User: What chemical problem does this site on the SiaC family regulatory phosphoprotein domain-containing protein from Bacteroidota pose for a 93-residue minibinder?

Target: MEPLIIEATPKTPKVVFDPNENLYEISGRSLPENVVKTYDPVIKWIERNLAKAKGEIKFNFRMDYLNSASAKMISLILTKLEELYASGIKVNVNWFYNTDDDDIQSEGEIYQMLKKVPIKLVGVDDEEGEDDVL

Starting binder: MDAVERLRELFKLLFGVSDDEEELEKQEKEIDKAEKIIKDEKKRKEFLEFFIDLLEFVAKNVKSPEQKKKLAKLIADYFERKVKKILEEEKKQ

The predicted pose of the binder on its target:
Amino acid sequence: MEPLIIEATPKTPKVVFDPNENLYEISGRSLPENVVKTYDPVIKWIERNLAKAKGEIKFNFRMDYLNSASAKMISLILTKLEELYASGIKVNVNWFYNTDDDDIQSEGEIYQMLKKVPIKLVGVDDEEGEDDVL
Amino acid sequence: MDAVERLRELFKLLFGVSDDEEELEKQEKEIDKAEKIIKDEKKRKEFLEFFIDLLEFVAKNVKSPEQKKKLAKLIADYFERKVKKILEEEKKQ
């Protein structure tokens, strides 16, 4: 399988789908003007490639911001993963959220309750030295 | 039926037949706020339709009344927070 690498912009997320490293990650901010154009290559890659996966799929979301149009596309991606899971492929989703970001946490909680693919909520704190030594 | 009226209808369906009348009134006020503060009609429709889709899924597919109510409340709280954040961003502009 050929990997999918899409670099982040200020308004669109980074995408790293690398089967050789067993890494499937969407990260950063998502508020594109044309949400379909942004997510179409991501969804098509999933449709073409992940049904043929030979091992466990670990799929990570590390979103810093999602507008509502992007959230709909994330929901569609999760439905595609749900379909793979229902077909017998081992799929595990990690939903990372900054612990001070109630919106990203809530979206993950909603998907965890609504989607039939396993979703683990992973709260993270900023690792940069927030604690001043002084 | 437009997105504002549909979202009101869904909150009435999920909250209006029980002890949740206070929650229904709160969410109707939040819908009015969203209509006022999101000026772009396309963006407003996209915002409201996201929550419509979630609530419709709950209404159609969650069979347990207890789970339906829990999910509806979670979605309503999330809606309220998103409206508050949009309002706060407008004040900074």

Expert: The site mixes grease with charges of both signs. The target's Ile110, Met113 and Leu114 form a hydrophobic patch, near acidic Asp102, Asp103 and Glu107, while a neighboring helix presents Lys72. The binder, approaching with helices 3 and 4, has to cover nonpolar surface without stranding charged groups. All structures and effects on binding here are computed, with outcomes reflecting how a structure prediction model scores the interface, not measurements.

User: How does the binder fare with Phe50Ile + Lys70Tyr?

Expert: This mutant is far inferior by the score, so the starting design remains the parent sequence. In the parent, Phe50 rests on the target's Ser68 and Ala71, and Lys70 lies against its Met113. The mutant cannot be placed reliably on the target, so its contacts offer no explanation.

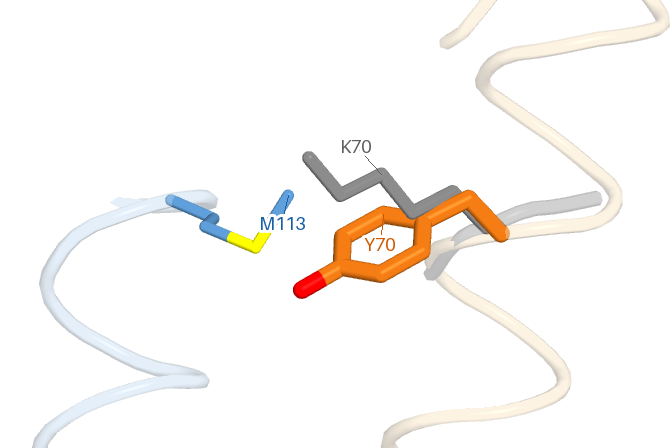
Lys70Tyr near the target's Met113, overlaid on the earlier pose, with the old side chain gray, the new one orange and target residues blue. Here and below, any dashes link polar atoms that lie close in one sampled model; the text counts only contacts that most of the models share.

User: What about Phe57Tyr + Leu71Ala?

Expert: By the score it is far superior, and it becomes the parent sequence. Tyr57 keeps the ring's contact with the target's Leu114 and adds hydrogen bonds to that residue's backbone and to the target's Glu82. The binder's smaller Ala71 still meets Met113 but leaves Leu114, which binder Val58 now reaches. Polar anchoring, relieved crowding or both could explain the gain.

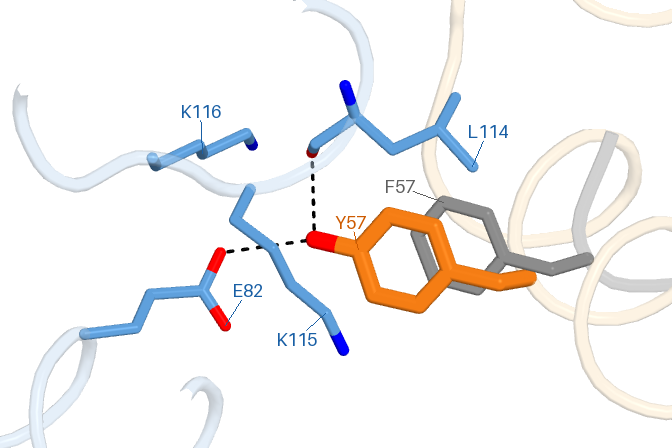
Phe57Tyr with the target's Glu82, Leu114, Lys115 and Lys116.

User: And Lys70Tyr + Leu74Ile?

Expert: The pair is far inferior by the score. Tyr70 only grazes the target's Met113, while Ile74 keeps Met113 but loses the Ile110 contact that leucine makes. Binder Arg81 also loses its hydrogen bond to the target's Asp102 backbone. Poorer coverage of the hydrophobic patch may contribute.

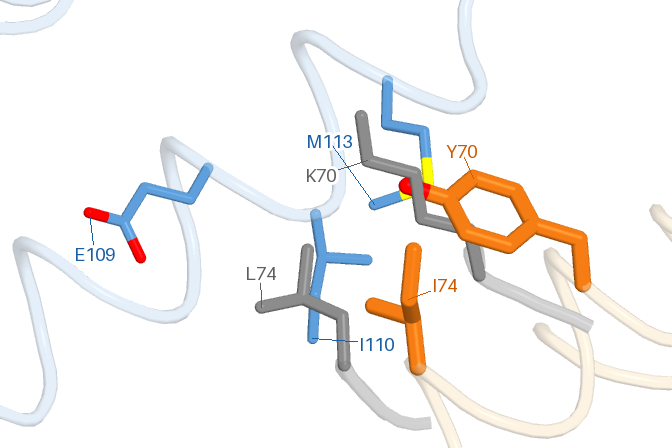
Leu74Ile and Lys70Tyr with the target's Glu109, Ile110 and Met113.

User: What does Leu54Asp + Lys70Asn do?

Expert: It too is far inferior by the score. Asp54 takes leucine's place against the target's Ile110, probably paying to shed water with no opposite charge to compensate. Short Asn70 hardly reaches the target's Met113, and binder Tyr57 loses its hydrogen bonds.

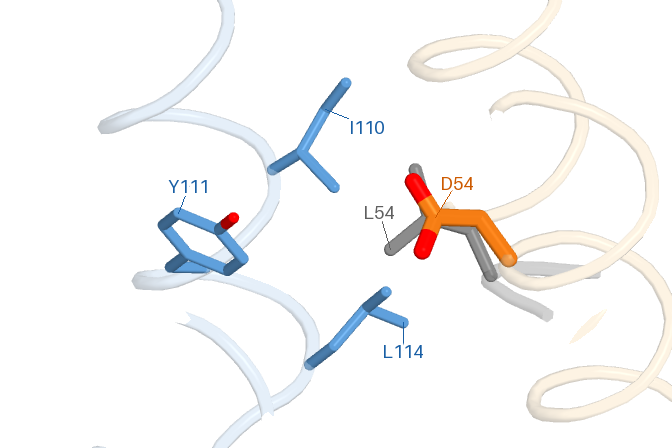
Leu54Asp with the target's Ile110, Tyr111 and Leu114.

User: How about Phe50Met + Ala71Val?

Expert: This mutant is inferior by the score. Phe50 lies against the target's Ala71 and Lys72; methionine keeps the former, leaves the latter and reaches Ser68 and Glu107. The binder's Val71 touches the target's Leu114 as well as Met113. Added contact need not mean better fit: valine may crowd the patch, and it suits a helix less than alanine does.

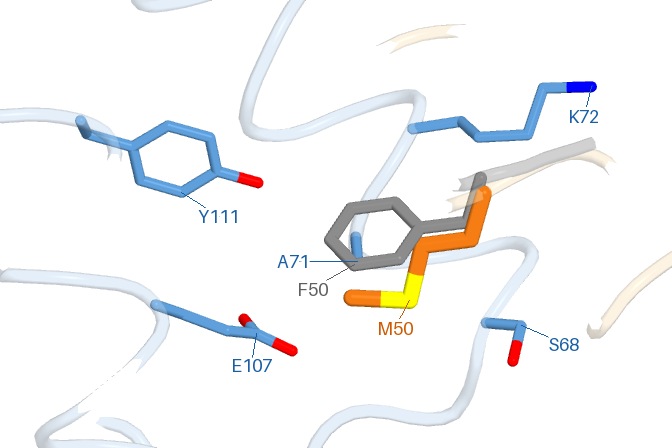
Phe50Met with the target's Ser68, Ala71, Lys72, Glu107 and Tyr111.

User: And Tyr57Phe + Arg81Glu?

Expert: The result is inferior by the score. Phe57 stays on the target's Leu114 but cannot make tyrosine's hydrogen bonds. Arg81 hydrogen-bonds to the target's Ser106 and Asp102 backbone, whereas Glu81 loses those bonds and brings negative charge close to Asp102. Binder Lys85 gains a salt bridge with the target's Asp101, but binder Glu49 loses its bridge to Lys72. Repulsion and lost bonds are both plausible costs.

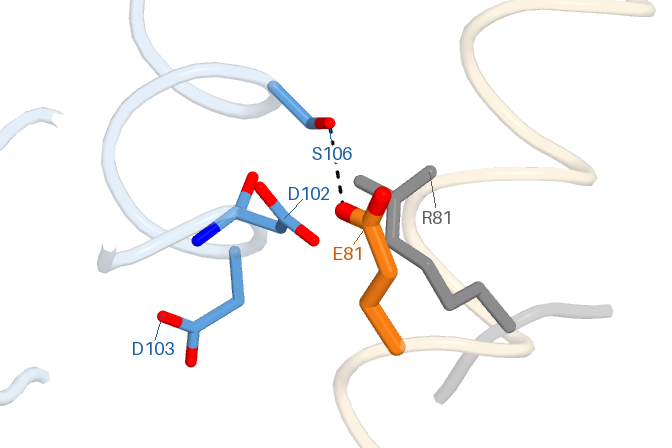
Arg81Glu with the target's Asp102, Asp103 and Ser106.

User: What happens with Glu22Lys + Tyr57Glu + Tyr78Leu?

Expert: This one is superior by the score and is carried forward as the parent sequence. Glu57 keeps contact with the target's Leu114, exchanging tyrosine's hydrogen bonds for a salt bridge with Lys115. Leu78 gives up hydrogen bonds to the target's Glu107 and Asp103 backbone but still nestles against both residues and Ile110. Binder Lys82 now pairs with Glu107, while position 22 stays off the interface. Better charge pairing may help, though no substitution is isolated.

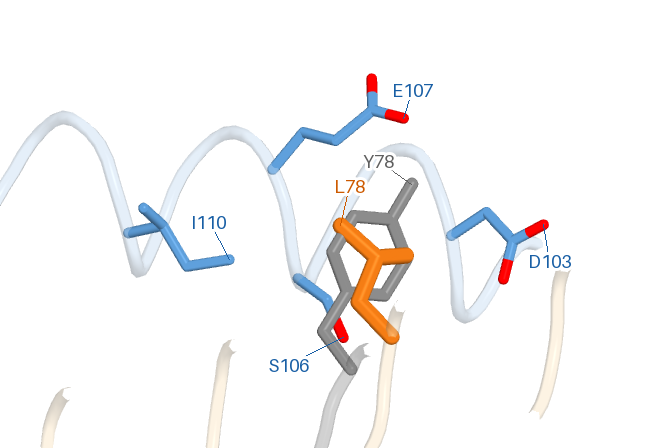
Tyr78Leu with the target's Asp103, Ser106, Glu107 and Ile110.

User: How does Lys70Ile + Lys82Asn compare?

Expert: It is inferior by the score. Ile70 preserves contact with the target's Met113. Neutral Asn82, however, merely brushes the target's Asp103, where lysine forms salt bridges with Asp103 and Glu107. That suggests a long, positive side chain suits this acidic area.

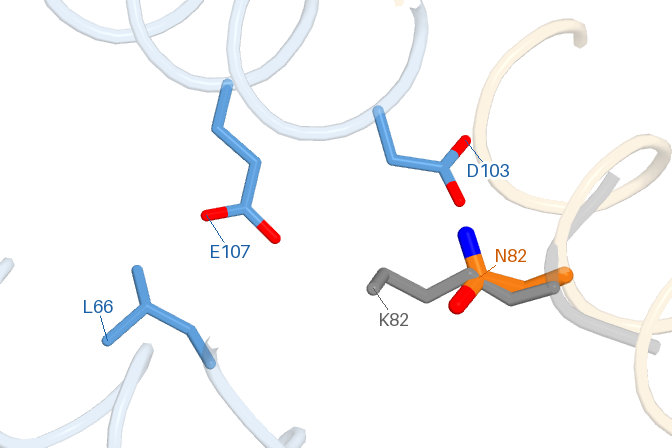
Lys82Asn with the target's Leu66, Asp103 and Glu107.

User: What about Phe47Ser + Leu74Lys + Leu78His?

Expert: By the score, this mutant is far inferior. Ser47 replaces a ring's contact with the target's Ser68 with a hydrogen bond. Lys74 leaves the target's Ile110 for Met113 and a salt bridge with Glu109, and His78 keeps leucine's contacts while bonding to Ser106. The binder's Glu49 also loses its salt bridge. The new polar links apparently cannot repay such losses, including the removal of hydrophobic side chains.

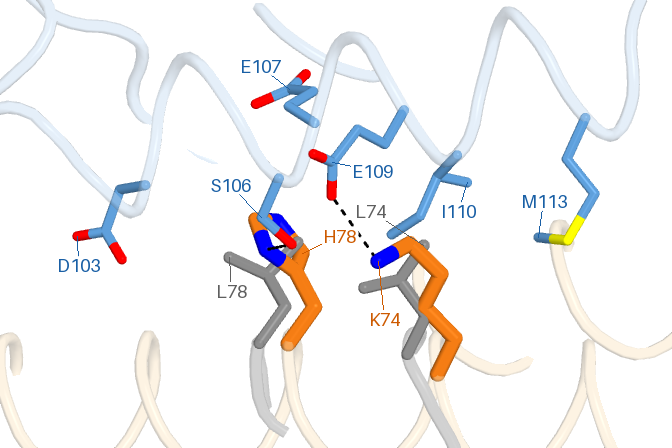
Leu78His and Leu74Lys with the target's Asp103, Ser106, Glu107, Glu109, Ile110 and Met113.

User: And Glu46Met + Phe50Met + Lys82Arg?

Expert: It is comparable by the score, so the parent sequence stays. Met46 settles onto the target's Ser68, Ala69 and Lys72, which glutamate only skims. Met50 again trades Lys72 for Ser68 and Glu107. Arg82 keeps the salt bridge with Glu107 but not with Asp103. Either each substitution is tolerated or their effects cancel.

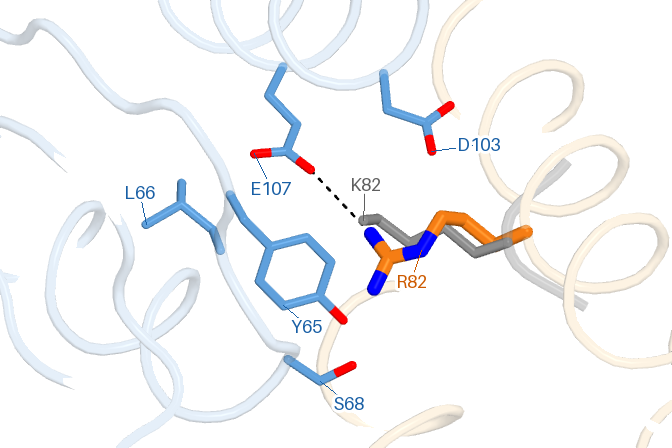
Lys82Arg with the target's Tyr65, Leu66, Ser68, Asp103 and Glu107.

User: What comes of Glu49Arg + Lys70Arg + Leu74Met?

Expert: The combination is inferior by the score. Reversing the charge at 49 removes the salt bridge with the target's Lys72, and Arg70 loses lysine's contact with Met113. Met74 spreads from the target's Ile110 onto Glu109 and Met113, seemingly without making up the difference.

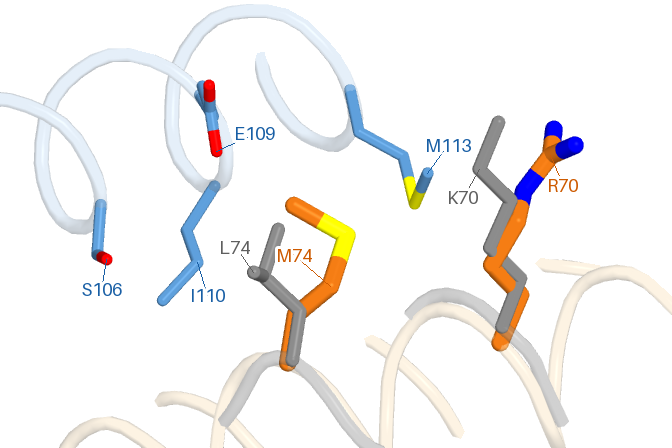
Leu74Met and Lys70Arg with the target's Ser106, Glu109, Ile110 and Met113.

User: How does Phe50Tyr + Phe51Tyr fare?

Expert: It is superior by the score and becomes the parent sequence. Tyr50 keeps the ring against the target's Ala71 and Lys72 and adds hydrogen bonds to Glu107 and Tyr111. Position 51 goes from no lasting contact to a light touch on the target's Ser68. Binder Lys82 exchanges its Glu107 salt bridge for a hydrogen bond to the target's Leu66 backbone. Tyr50's hydroxyl seems the likelier contributor, but neither substitution appears alone.

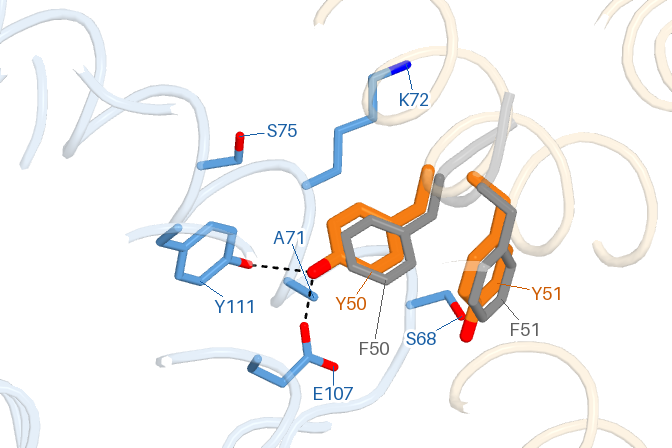
Phe50Tyr and Phe51Tyr with the target's Ser68, Ala71, Lys72, Ser75, Glu107 and Tyr111.

User: What about Glu41Pro + Lys92Ala?

Expert: The mutant is level with the parent sequence by the score, and is not kept. Neither position holds a contact with the target before or after. Proline can disrupt helices, but near the start of helix 3 it may be easier to accommodate.

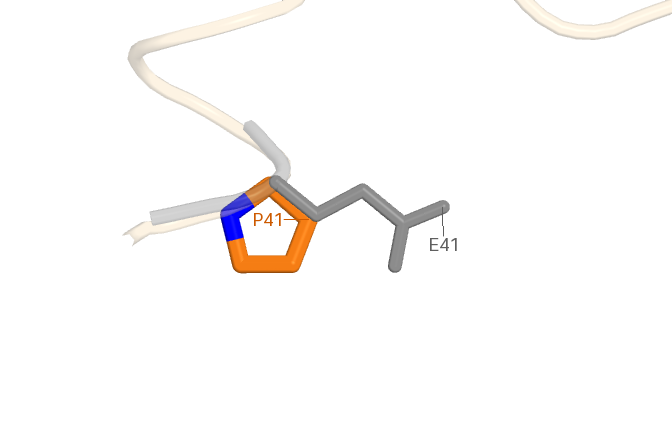
Glu41Pro, with no target residue near enough to draw.

User: And Leu74Val + Leu78Met?

Expert: This pair is far inferior by the score. Val74 keeps the target's Ile110 and adds Met113, which binder Lys70 releases. Met78 retains the target's Ser106, Glu107 and Ile110 but loses leucine's contact with Asp103. These modest shifts do not readily explain so large a drop.

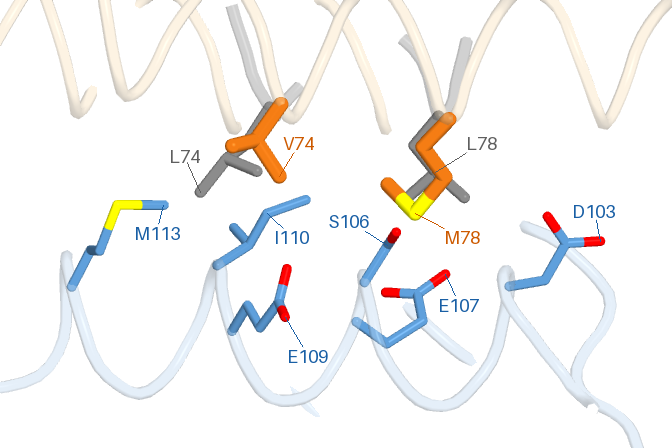
Leu78Met and Leu74Val with the target's Asp103, Ser106, Glu107, Glu109, Ile110 and Met113.

User: What does Lys12Gly + Lys36Arg + Leu74Val give?

Expert: It is comparable by the score, leaving the parent sequence in place. Positions 12 and 36 remain off the interface, and Val74 touches the target's Ser106 and Met113 besides Ile110. Valine's tolerance here points to Met78, or its pairing with valine, as the previous mutant's problem.

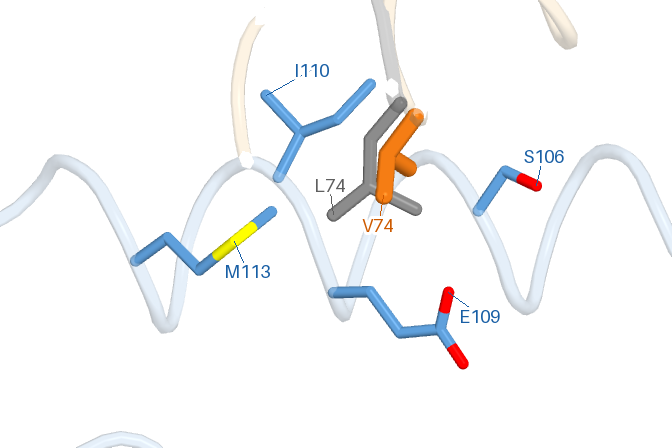
Leu74Val with the target's Ser106, Glu109, Ile110 and Met113.

User: How about Lys12Gly + Val58Leu?

Expert: By the score it is on a par with the parent sequence, which stays. Position 12 again makes no contact, and Leu58 rests on the target's Leu114 just as valine does. Either aliphatic side chain seems adequate there.

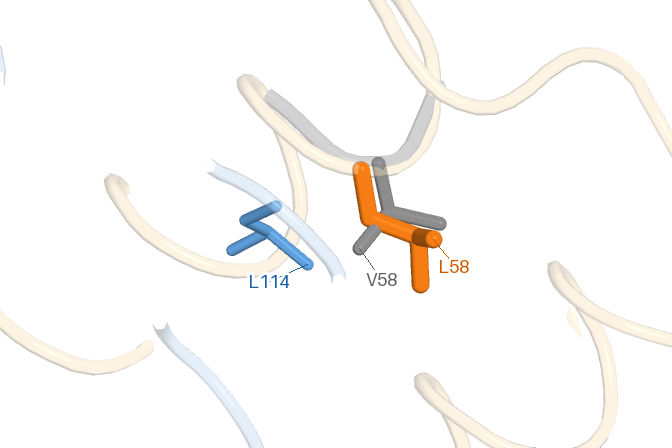
Val58Leu with the target's Leu114.

User: And Asp2Thr + Ile31Thr?

Expert: This mutant is about equal by the score and is not adopted. Neither the loop position 2 nor position 31 in helix 2 engages the target, before or after. Binder Tyr50 picks up the target's Ser68, with no evident benefit.

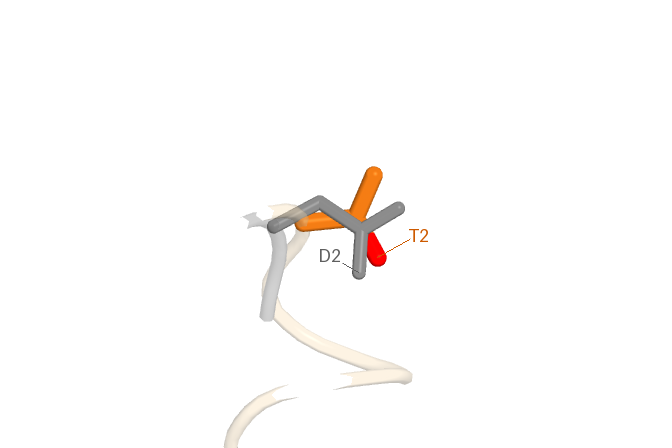
Asp2Thr, with no target residue close enough to show.

User: What about Ser18Ala + Leu74Val + Lys92Ala?

Expert: It is comparable by the score, so the parent sequence stands. Positions 18 and 92 stay clear of the target, while Val74 again adds Ser106 and Met113 to its Ile110 contact. Binder Lys70 lets go of the target's Met113, suggesting that this contact is dispensable here.

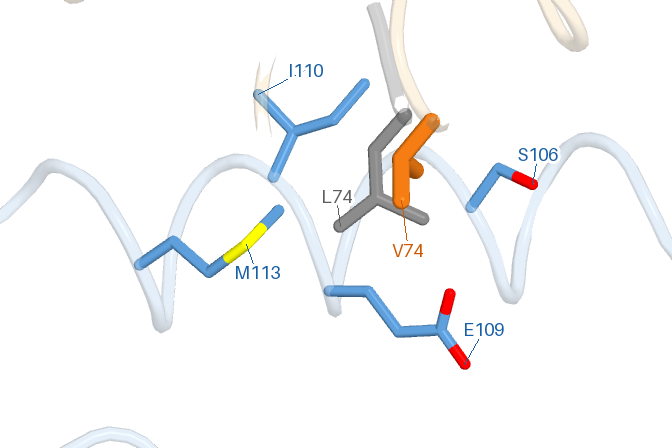
Leu74Val with the target's Ser106, Glu109, Ile110 and Met113.

User: Which design is best overall?

Expert: The one carrying Glu22Lys + Phe50Tyr + Phe51Tyr + Phe57Glu + Leu71Ala + Tyr78Leu relative to the start. It is far superior to the starting design by the score, and its interface is predicted with confidence.

Final binder: MDAVERLRELFKLLFGVSDDEKELEKQEKEIDKAEKIIKDEKKRKEFLEYYIDLLEEVAKNVKSPEQKKKAAKLIADLFERKVKKILEEEKKQ

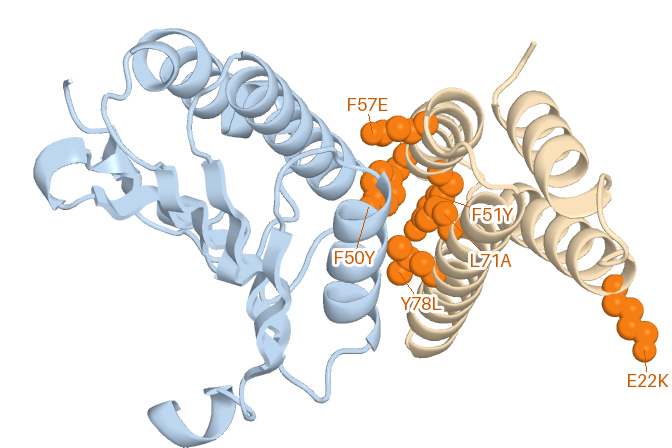
The final complex, with the target pale blue, the binder pale orange and side chains that differ from the start as orange spheres.

User: What does this target want from a binder?

Expert: The predictions favor a nonpolar center bordered by matched charges, though substitutions come in groups, so individual preferences are inferences. The binder's Leu54, Leu74, Ile75 and Leu78 cover the target's Ile110, with valine tolerated at 74 when Leu78 stays. A small alanine at binder position 71 meets Met113, and valine or leucine at 58 meets Leu114.

Around that center, the predictions favor binder Tyr50 for hydrogen bonds to the target's Glu107 and Tyr111, and acidic Glu49 and Asp53 opposite its Lys72. Position 57 suits a side chain that covers the target's Leu114 and finds a polar partner, as glutamate does with Lys115 despite lying near the target's Glu82. The binder's Arg81, Lys82 and Lys85 supply positive charge around the target's Asp103.

They disfavor mutants that put charge at binder positions 54 or 74, reverse it at 49 or 81, remove it at 82, or place methionine or histidine at 78. Every mutant replacing Lys70 is inferior by the score, so keeping it is prudent, although it never changes alone. Substitutions confined to positions away from the interface bring no predicted gain.